The target is 50S ribosomal protein L30 from unclassified Candidatus Riflebacteria.

Target sequence: MHCAKCAASKSWRDIVALLQARSSTAKEKTMTEKKVTIKLIKSMIGATQRQIKTLRALGLRRMQQEVEQVATPQILGMLDKVQRWVEIK

Starting nanobody, numbered sequentially along its chain: EVQLVESGGGLVQAGGSLRLSCAASGRTDDIGTMGWFRQAPGKERTFVARIAVYLGITYYADSVKGRFTISRDNAKNTVYLQMNSLKPEDTAIYYCAARSVYNDSDDFDYWGQGTQVTVSS

Backbone model:
């Protein structure tokens, strides 16, 4: 079955493992963070004003738009609040 | 209008394992987060674990990290809490909770009735 949402479900453990692997290759000196591609997959109609602001702060303005963001704890927290409207590729 | 029903609680010896289940019914397509809280006798209810339903991201309280695993069966609208290496301090009523995708706070909207977990030494 090819279902992007079903196949792309990720746990926090998976994300943490990716960040740790990147940190290992970066050799230390800065916080090493994986970039993720985020896609707006649902209309913002019905979302709260705070959720709309969060989507726009992520850089998402129109349907099917994709943006790259560094998977910092702040970005992950924003994604948690708007998870129904986005997909991580 | 979501109902949450917990199961799987019981009595277990220290060092043992137990798996809790929480089945969601009703308007489950609006659920964005499901999680577990627990309340020990005479204490406030505290966070244990949660999972973001659409993204699959999990979070754990420090006291259970490495011992408990939250997971979700997408087909059944059911979340599980696998509890390993149980300690007497894990004794509590465990509550399932759910948060709507439209709730932009950290509070949870729906709560189950709870299931007792007792860990004997």
């Amino acid at each position: 079955m090819h279902c992007a949402k079903c196949a792309a479900s990720k746990s926090w453990r998976d994300i943490v493992a990716l960040l740790q692997a990147r940190s290992s290759t970066a050799k230390e000196k800065t916080m090493t963070e994986k970039k993720v591609t985020i896609k707006l997959i649902k209309s913002m109609i019905g979302a709260t004003q705070r959720q709309i602001k969060t989507l726009r702060a992520l850089g998402l303005r129109r349907m099917q738009q994709e943006v790259e963001q560094v998977a910092t704890p702040q970005i992950l927290g924003m994604l948690d609040k708007v998870q129904r409207w986005v997909e991580i590729k | 209008e979501v109902q949450l029903v917990e199961s799987g609680g019981g009595l277990v010896q220290a060092g043992g394992s137990l798996r809790l289940s929480c089945a969601a019914s009703g308007r489950t397509d609006d659920i964005g987060t499901m999680g577990w809280f627990r309340q020990a006798p005479g204490k406030e209810r505290t966070f244990v674990a949660r999972i973001a339903v659409y993204l699959g991201i999990t979070y754990y309280a420090d006291s259970v990290k490495g011992r408990f695993t939250i997971s979700r069966d997408n087909a059944k609208n059911t979340v599980y809490l696998q509890m390993n290496s149980l300690k007497p301090e894990d004794t509590a009523i465990y509550y399932c909770a759910a948060r709507s995708v439209y709730n932009d706070s950290d509070d949870f909207d729906y709560w189950g009735q709870g299931t007792q977990v007792t860990v004997s030494s």

Every structure and binding outcome here is computed, and none is measured.

Does p.Gly56Leu/p.Thr58Tyr/p.Tyr102Asn weaken the nanobody's predicted binding?

Result: Yes, it does, so the starting design remains the reference, the best design so far. In the binder's CDR3 loop, Tyr102 hydrogen-bonds to target Arg84 and rests against target Trp85, while Gly56 and Thr58 in CDR2 make no lasting contact. The candidate cannot be placed reliably on the target. Losing the aromatic ring may matter, but any of the substitutions could be responsible.

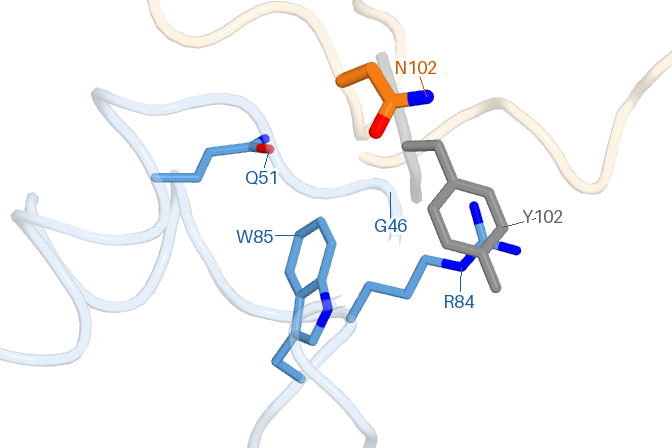
p.Tyr102Asn, with the old side chain gray, the new one orange, and target residues including Arg84 and Trp85 blue. These views use one predicted model apiece and draw its polar contacts as dashes; the text goes by what most predictions agree on, which may be fewer bonds.

Quick check on p.Leu55Trp/p.Asp104Asn/p.Ser105Arg: gain, loss, or wash?

Result: A predicted loss, with no dependable pose. Binder Leu55 nestles against target Leu79, Gln83, Val86 and Ile88, a mostly hydrophobic patch where tryptophan may be too bulky. Asparagine removes the charge that binder Asp104 pairs with target Arg50, and binder Ser105, which only grazes target Lys81, becomes positive.

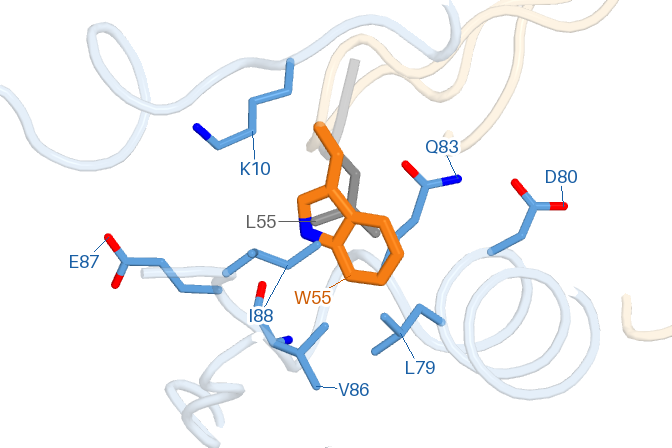
p.Leu55Trp overlaid on the reference pose, near target Leu79, Gln83, Val86 and Ile88.

Does p.Asp104Gly strengthen the binder's modelled hold on the target?

Result: No, predicted binding gets weaker. Binder Asp104 hydrogen-bonds to target Thr48 and lies against target Arg50, forming a salt bridge. Glycine has no side chain to do this, and the candidate's placement becomes uncertain. The lost contacts probably explain it, though a floppier loop could contribute.

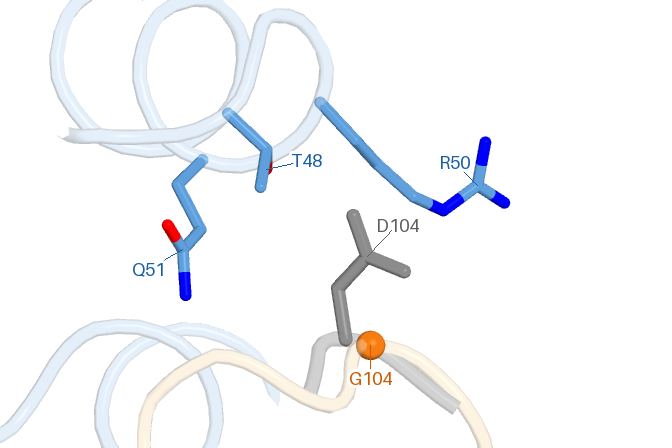
p.Asp104Gly beside target Thr48, Arg50 and Gln51.

Does p.Arg50Gly/p.Val53Ile/p.Tyr54Ile tend to improve or spoil predicted binding?

Result: It tends to spoil it, and no convincing complex emerges. In the reference's CDR2, Val53 and Tyr54 make backbone hydrogen bonds to target Gln83, and the tyrosine leans on target Gln83 and Arg84. Isoleucine may be a poor stand-in for that flat ring. The binder's own Arg50 only brushes target Asp80, but glycine there could loosen the loop.

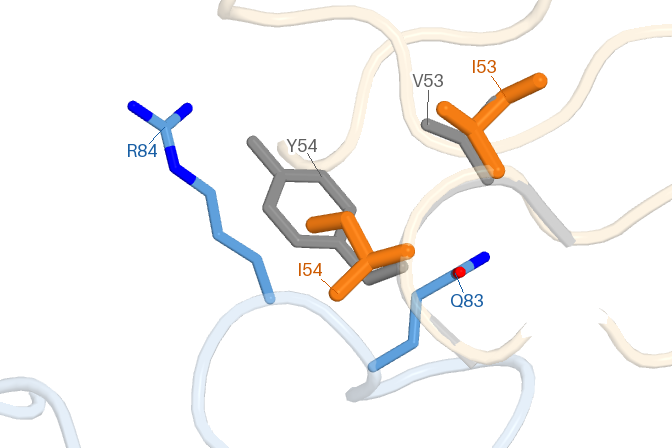
p.Val53Ile/p.Tyr54Ile superimposed on the reference pose, with target Gln83 and Arg84.

If p.Asp30Met/p.Tyr54Met/p.Asp106Tyr were adopted, would it be worth keeping?

Result: No, computed binding declines with it. Binder Asp30 in CDR1 and Asp106 in CDR3 form salt bridges with target Arg84 and Lys81, respectively. The candidate gives up both charges along with its Tyr54 ring, and has no reliable pose. Neutral replacements plausibly suit these basic partners less well.

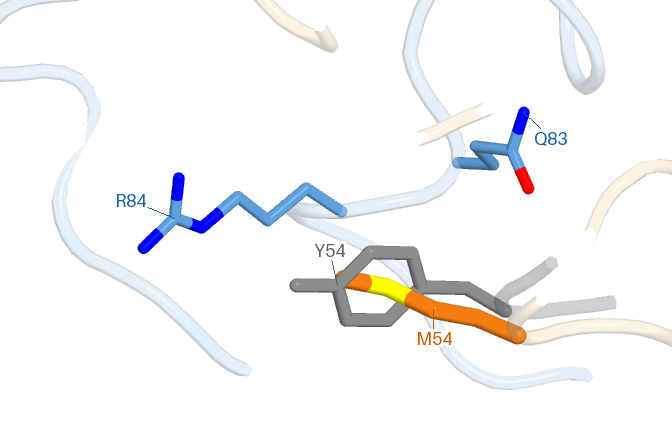
p.Tyr54Met laid onto the reference pose, next to target Gln83 and Arg84.

What is the net effect when the reference takes on p.Asp30Pro/p.Leu55Arg/p.Gly56Glu?

Result: A net loss in predicted binding. Proline cannot keep binder Asp30's salt bridge to target Arg84, arginine brings charge to the hydrophobic patch under binder Leu55, and glutamate adds another charge next door. Each could hurt, but the pose is too uncertain to say which does.

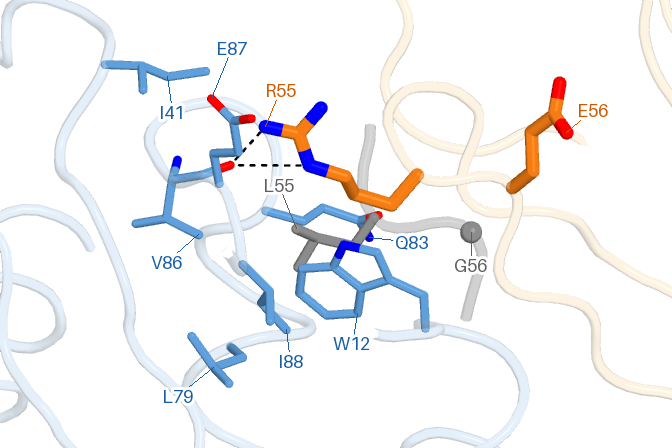
p.Leu55Arg/p.Gly56Glu with target residues including Leu79, Gln83, Val86 and Ile88.

Does p.Val101Ile weaken modelled binding?

Result: Yes, it does. Val101 in the binder's CDR3 makes a backbone hydrogen bond to target Gln51 and sits against target Arg84. Isoleucine is only one carbon larger, yet the candidate no longer docks convincingly. Space may be tight, although the contacts alone do not show why.

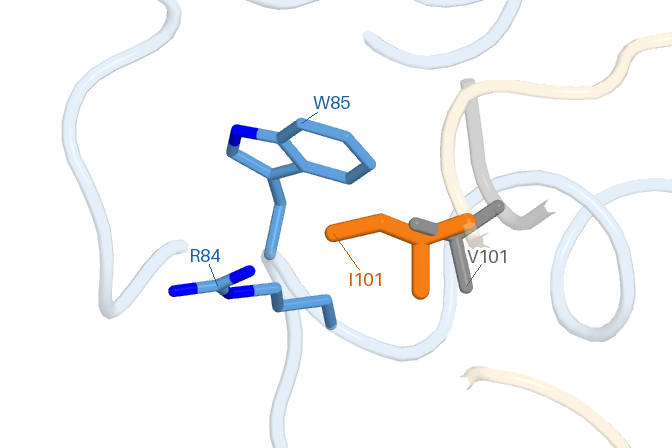
p.Val101Ile next to target Arg84 and Trp85.

Quick check on p.Thr33Asn: gain, loss, or wash?

Result: A predicted gain, and this candidate becomes the reference. In the binder's CDR1, Thr33 hydrogen-bonds to target Gln83, whereas Asn33 bonds to target Asp80 on the same helical stretch. The longer amide may reach that carboxylate more easily. Elsewhere, binder Leu55 gains a backbone hydrogen bond to target Gln83, and binder Ile57 meets target Val16.

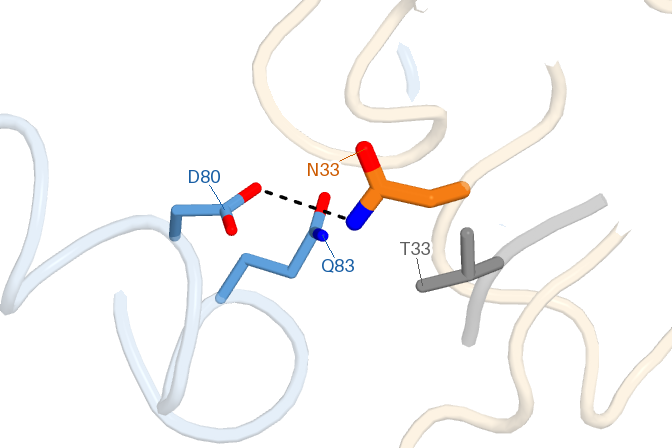
p.Thr33Asn with target Asp80 and Gln83.

Does p.Val53Pro strengthen the binder's predicted grip?

Result: No, computed binding gets much weaker. Binder Val53 uses its backbone to hydrogen-bond with target Gln83, and with proline there is no trustworthy pose. Proline lacks a backbone NH and restricts the chain's angles, so it probably disrupts that bond or the shape of CDR2.

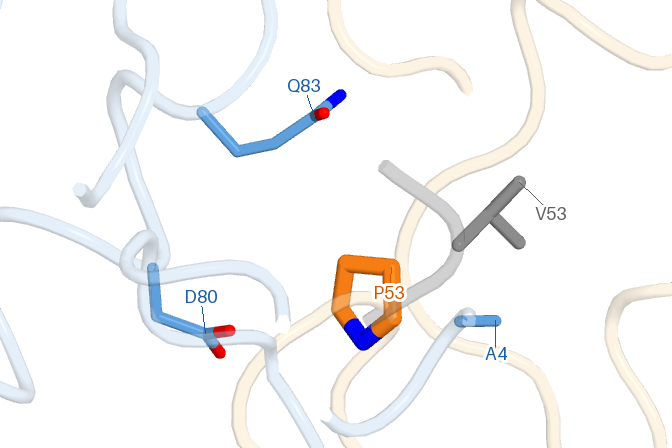
p.Val53Pro near target Ala4, Asp80 and Gln83.

Is p.Asp29Gly/p.Tyr102Arg/p.Asp104Arg expected to improve or spoil binding?

Result: It is expected to spoil it badly. Binder Asp29 only skims target Arg84, but Tyr102 engages target Arg84 and Trp85, and binder Asp104 contacts target Thr48, Arg50 and Gln51. Two new arginines facing this already basic surface may be repelled, which would fit the lack of a clear pose.

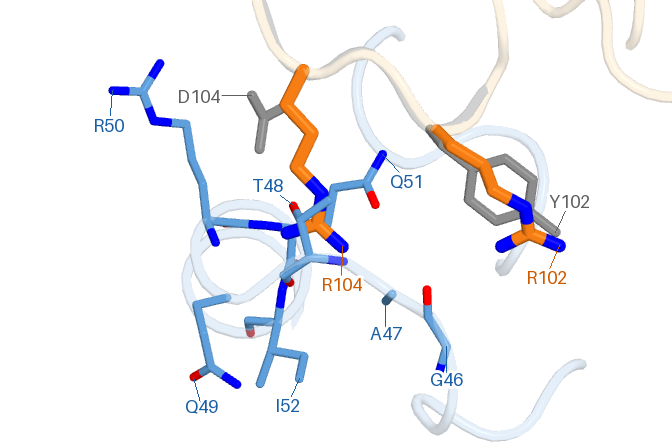
p.Tyr102Arg/p.Asp104Arg overlaid on the reference pose, near target Gly46, Thr48, Arg50 and Gln51.

Would p.Asn33Lys be worth keeping?

Result: No, predicted binding declines sharply. Since binder Asn33 hydrogen-bonds to target Asp80, lysine might seem to offer a salt bridge, but the candidate cannot be placed with confidence. Threonine and asparagine both fit here, suggesting room for a short polar side chain only.

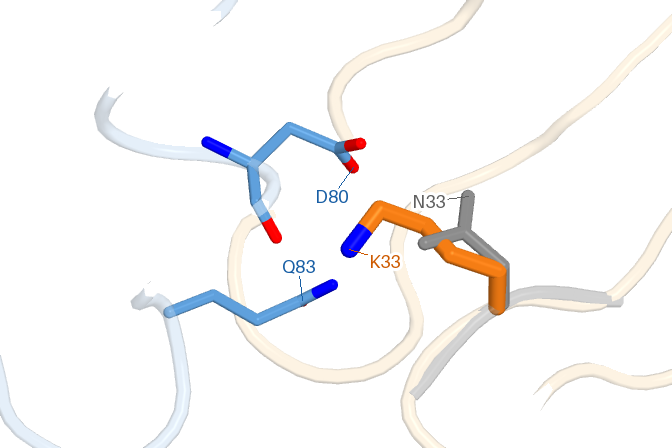
p.Asn33Lys superimposed on the reference pose, beside target Asp80 and Gln83.

What is the net effect of introducing p.Asp29Pro?

Result: A large net gain in predicted binding, so Pro29 joins Asn33 in the reference. The contacts do not explain it. Binder Asp29 hardly reaches target Arg84, proline makes no lasting contact, and binder Tyr102 even loses its hydrogen bond to that arginine. Proline may instead hold CDR1 in a favorable shape.

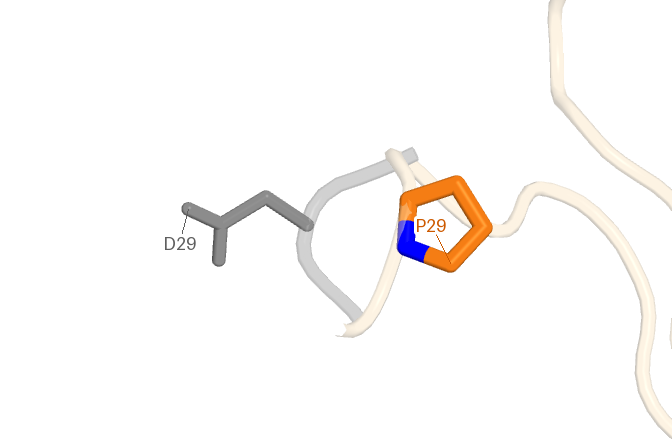
p.Asp29Pro, with the old binder laid onto the new pose and no target residue close enough to draw.

Does p.Gly32Ala/p.Ile57Asn/p.Tyr102Gln weaken computed binding?

Result: Yes, by a lot. Binder Ala32 keeps glycine's backbone hydrogen bond to target Gln83 and adds packing there. However, binder Asn57 loses isoleucine's contacts with target Trp12 and Val16, and Gln102 trades tyrosine's packing against target Gly46 and Trp85 for a hydrogen bond to the Gly46 backbone.

As the pose shifts, the binder gains other contacts with target Trp85 and Lys81, but its CDR2 loses hydrogen bonds to target Arg13, Gln20 and Arg84. The losses apparently outweigh the gains.

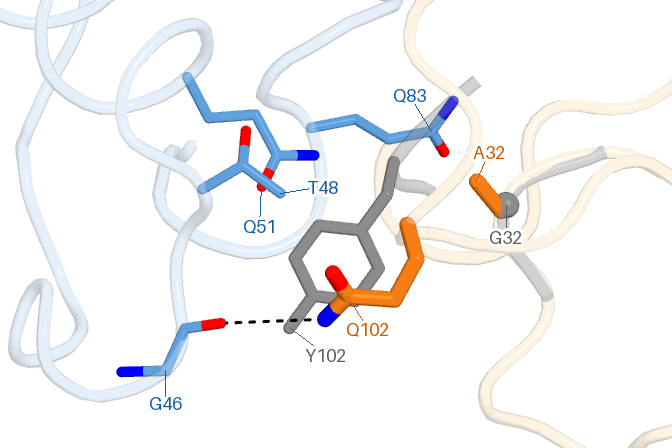
p.Gly32Ala/p.Tyr102Gln near target Gly46, Thr48, Gln51 and Gln83, with the old binder laid onto the new pose.

Quick check on p.Gly32Arg/p.Ala52Met/p.Tyr102Asn: gain, loss, or wash?

Result: A predicted gain, and all three substitutions enter the reference. Binder Arg32 keeps the backbone bond to target Gln83, adds a salt bridge to target Asp80 and lies along target Lys81 and Gln83. Binder Met52 presses against target Asp80 and Gln83, which alanine scarcely reaches. Binder Asn102 exchanges tyrosine's packing for a hydrogen bond to target Gln51.

The pose shifts, adding contacts with target Val86, Trp85 and Lys81 while shedding CDR2 hydrogen bonds to target Arg13, Gln83 and Arg84. Fuller coverage around target Asp80 plausibly helps, but no substitution can take sole credit. Notably, p.Tyr102Asn also appears in the first candidate, which fares worse than its reference.

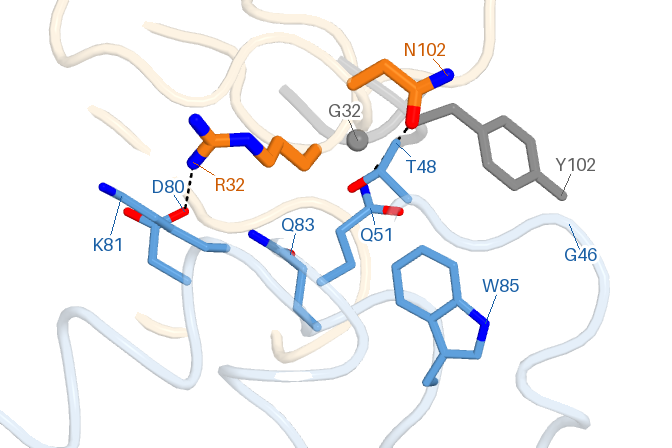
p.Gly32Arg/p.Tyr102Asn with target residues including Gln51, Asp80, Lys81 and Gln83.

Does p.Leu55Met strengthen the binder's modelled hold?

Result: No, predicted binding gets weaker. Methionine keeps leucine's contacts with target Gln83, Val86 and Ile88 and adds target Leu79 as the pose shifts, so the contacts do not account for the decline. Its more flexible chain may cost more to fix in place.

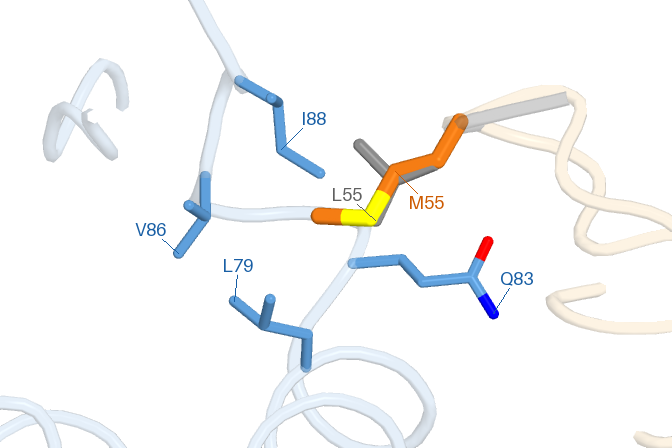
p.Leu55Met among target Leu79, Gln83, Val86 and Ile88, with the old binder overlaid on the new pose.

Does p.Asp30Gln/p.Val53Ser/p.Tyr54Glu tend to improve or spoil predicted binding?

Result: It tends to spoil it severely, leaving no credible pose. Glutamine removes the charge binder Asp30 offers target Arg84. Binder Val53 and Tyr54 could in principle keep their backbone bonds to target Gln83 as serine and glutamate, but the ring covering target Gln83 and Arg84 is gone. Both losses may contribute.

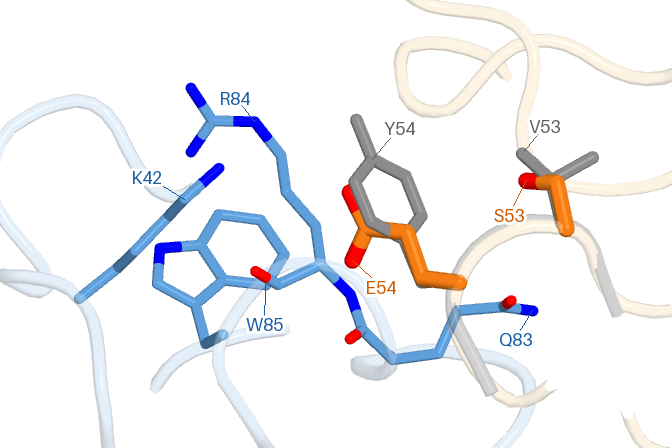
p.Val53Ser/p.Tyr54Glu laid onto the reference pose, near target Lys42, Gln83, Arg84 and Trp85.

If p.Arg32Gln/p.Arg99Tyr/p.Asp104Gln were adopted, would it be worth keeping?

Result: No, computed binding declines steeply. Binder Arg32 and Arg99 lose their salt bridges to target Asp80, and binder Asp104 loses those to target Arg50 and Lys81. In the shifted binder, Gln32 still holds target Gln83, Gln104 has no steady partner, and Tyr99 rests on target Trp12 and Arg13. Further packing appears at target Trp12 and Ile15, but seemingly cannot replace the charge pairs.

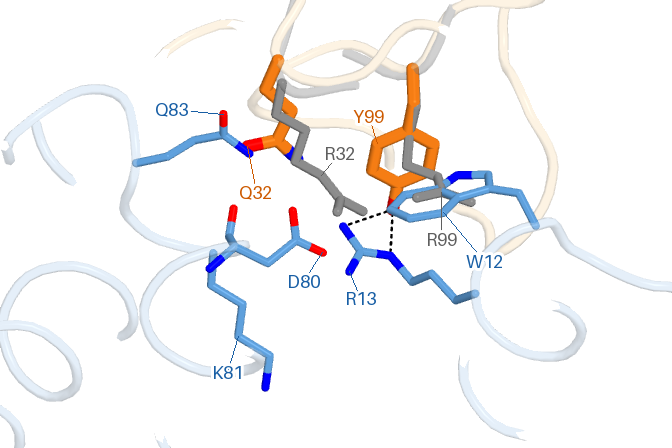
p.Arg32Gln/p.Arg99Tyr with target Trp12, Arg13, Asp80, Lys81 and Gln83, the old binder laid onto the new pose.

The best design overall carries p.Asp29Pro/p.Gly32Arg/p.Thr33Asn/p.Ala52Met/p.Tyr102Asn. It is predicted to bind far better than the start, with a confidently modelled interface.

Final sequence: EVQLVESGGGLVQAGGSLRLSCAASGRTPDIRNMGWFRQAPGKERTFVARIMVYLGITYYADSVKGRFTISRDNAKNTVYLQMNSLKPEDTAIYYCAARSVNNDSDDFDYWGQGTQVTVSS

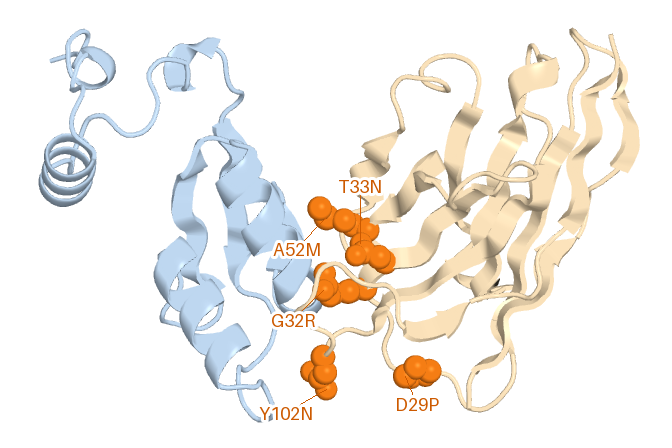
The whole final complex, with the target pale blue, the binder pale orange and side chains that differ from the start as orange spheres.

The predictions favor a binder that surrounds the target's helical Asp80, Gln83 and Arg84 with matching charges and hydrogen bonds. Binder Arg32, Arg50 and Arg99 pair with target Asp80, supported by a short polar Asn33 and packing from Met52. The binder's acidic Asp30 meets target Arg84, and its Asp104 meets target Arg50 and Lys81.

They also favor binder Val53 and aromatic Tyr54 with their backbones bonded to target Gln83, and leucine at binder position 55 against target Val86 and Ile88. Compact Val101 and polar Asn102 in CDR3 hold target Gln51, while Pro29 in CDR1 helps without steady contact.

The binder substitutions to avoid most clearly are lysine at 33, proline at 53, methionine at 55, isoleucine at 101 and glycine at 104, each of which lowers predicted binding alone. Combinations that strip salt bridges, remove the Tyr54 ring or add arginines to CDR3 near the target's basic residues also fare poorly.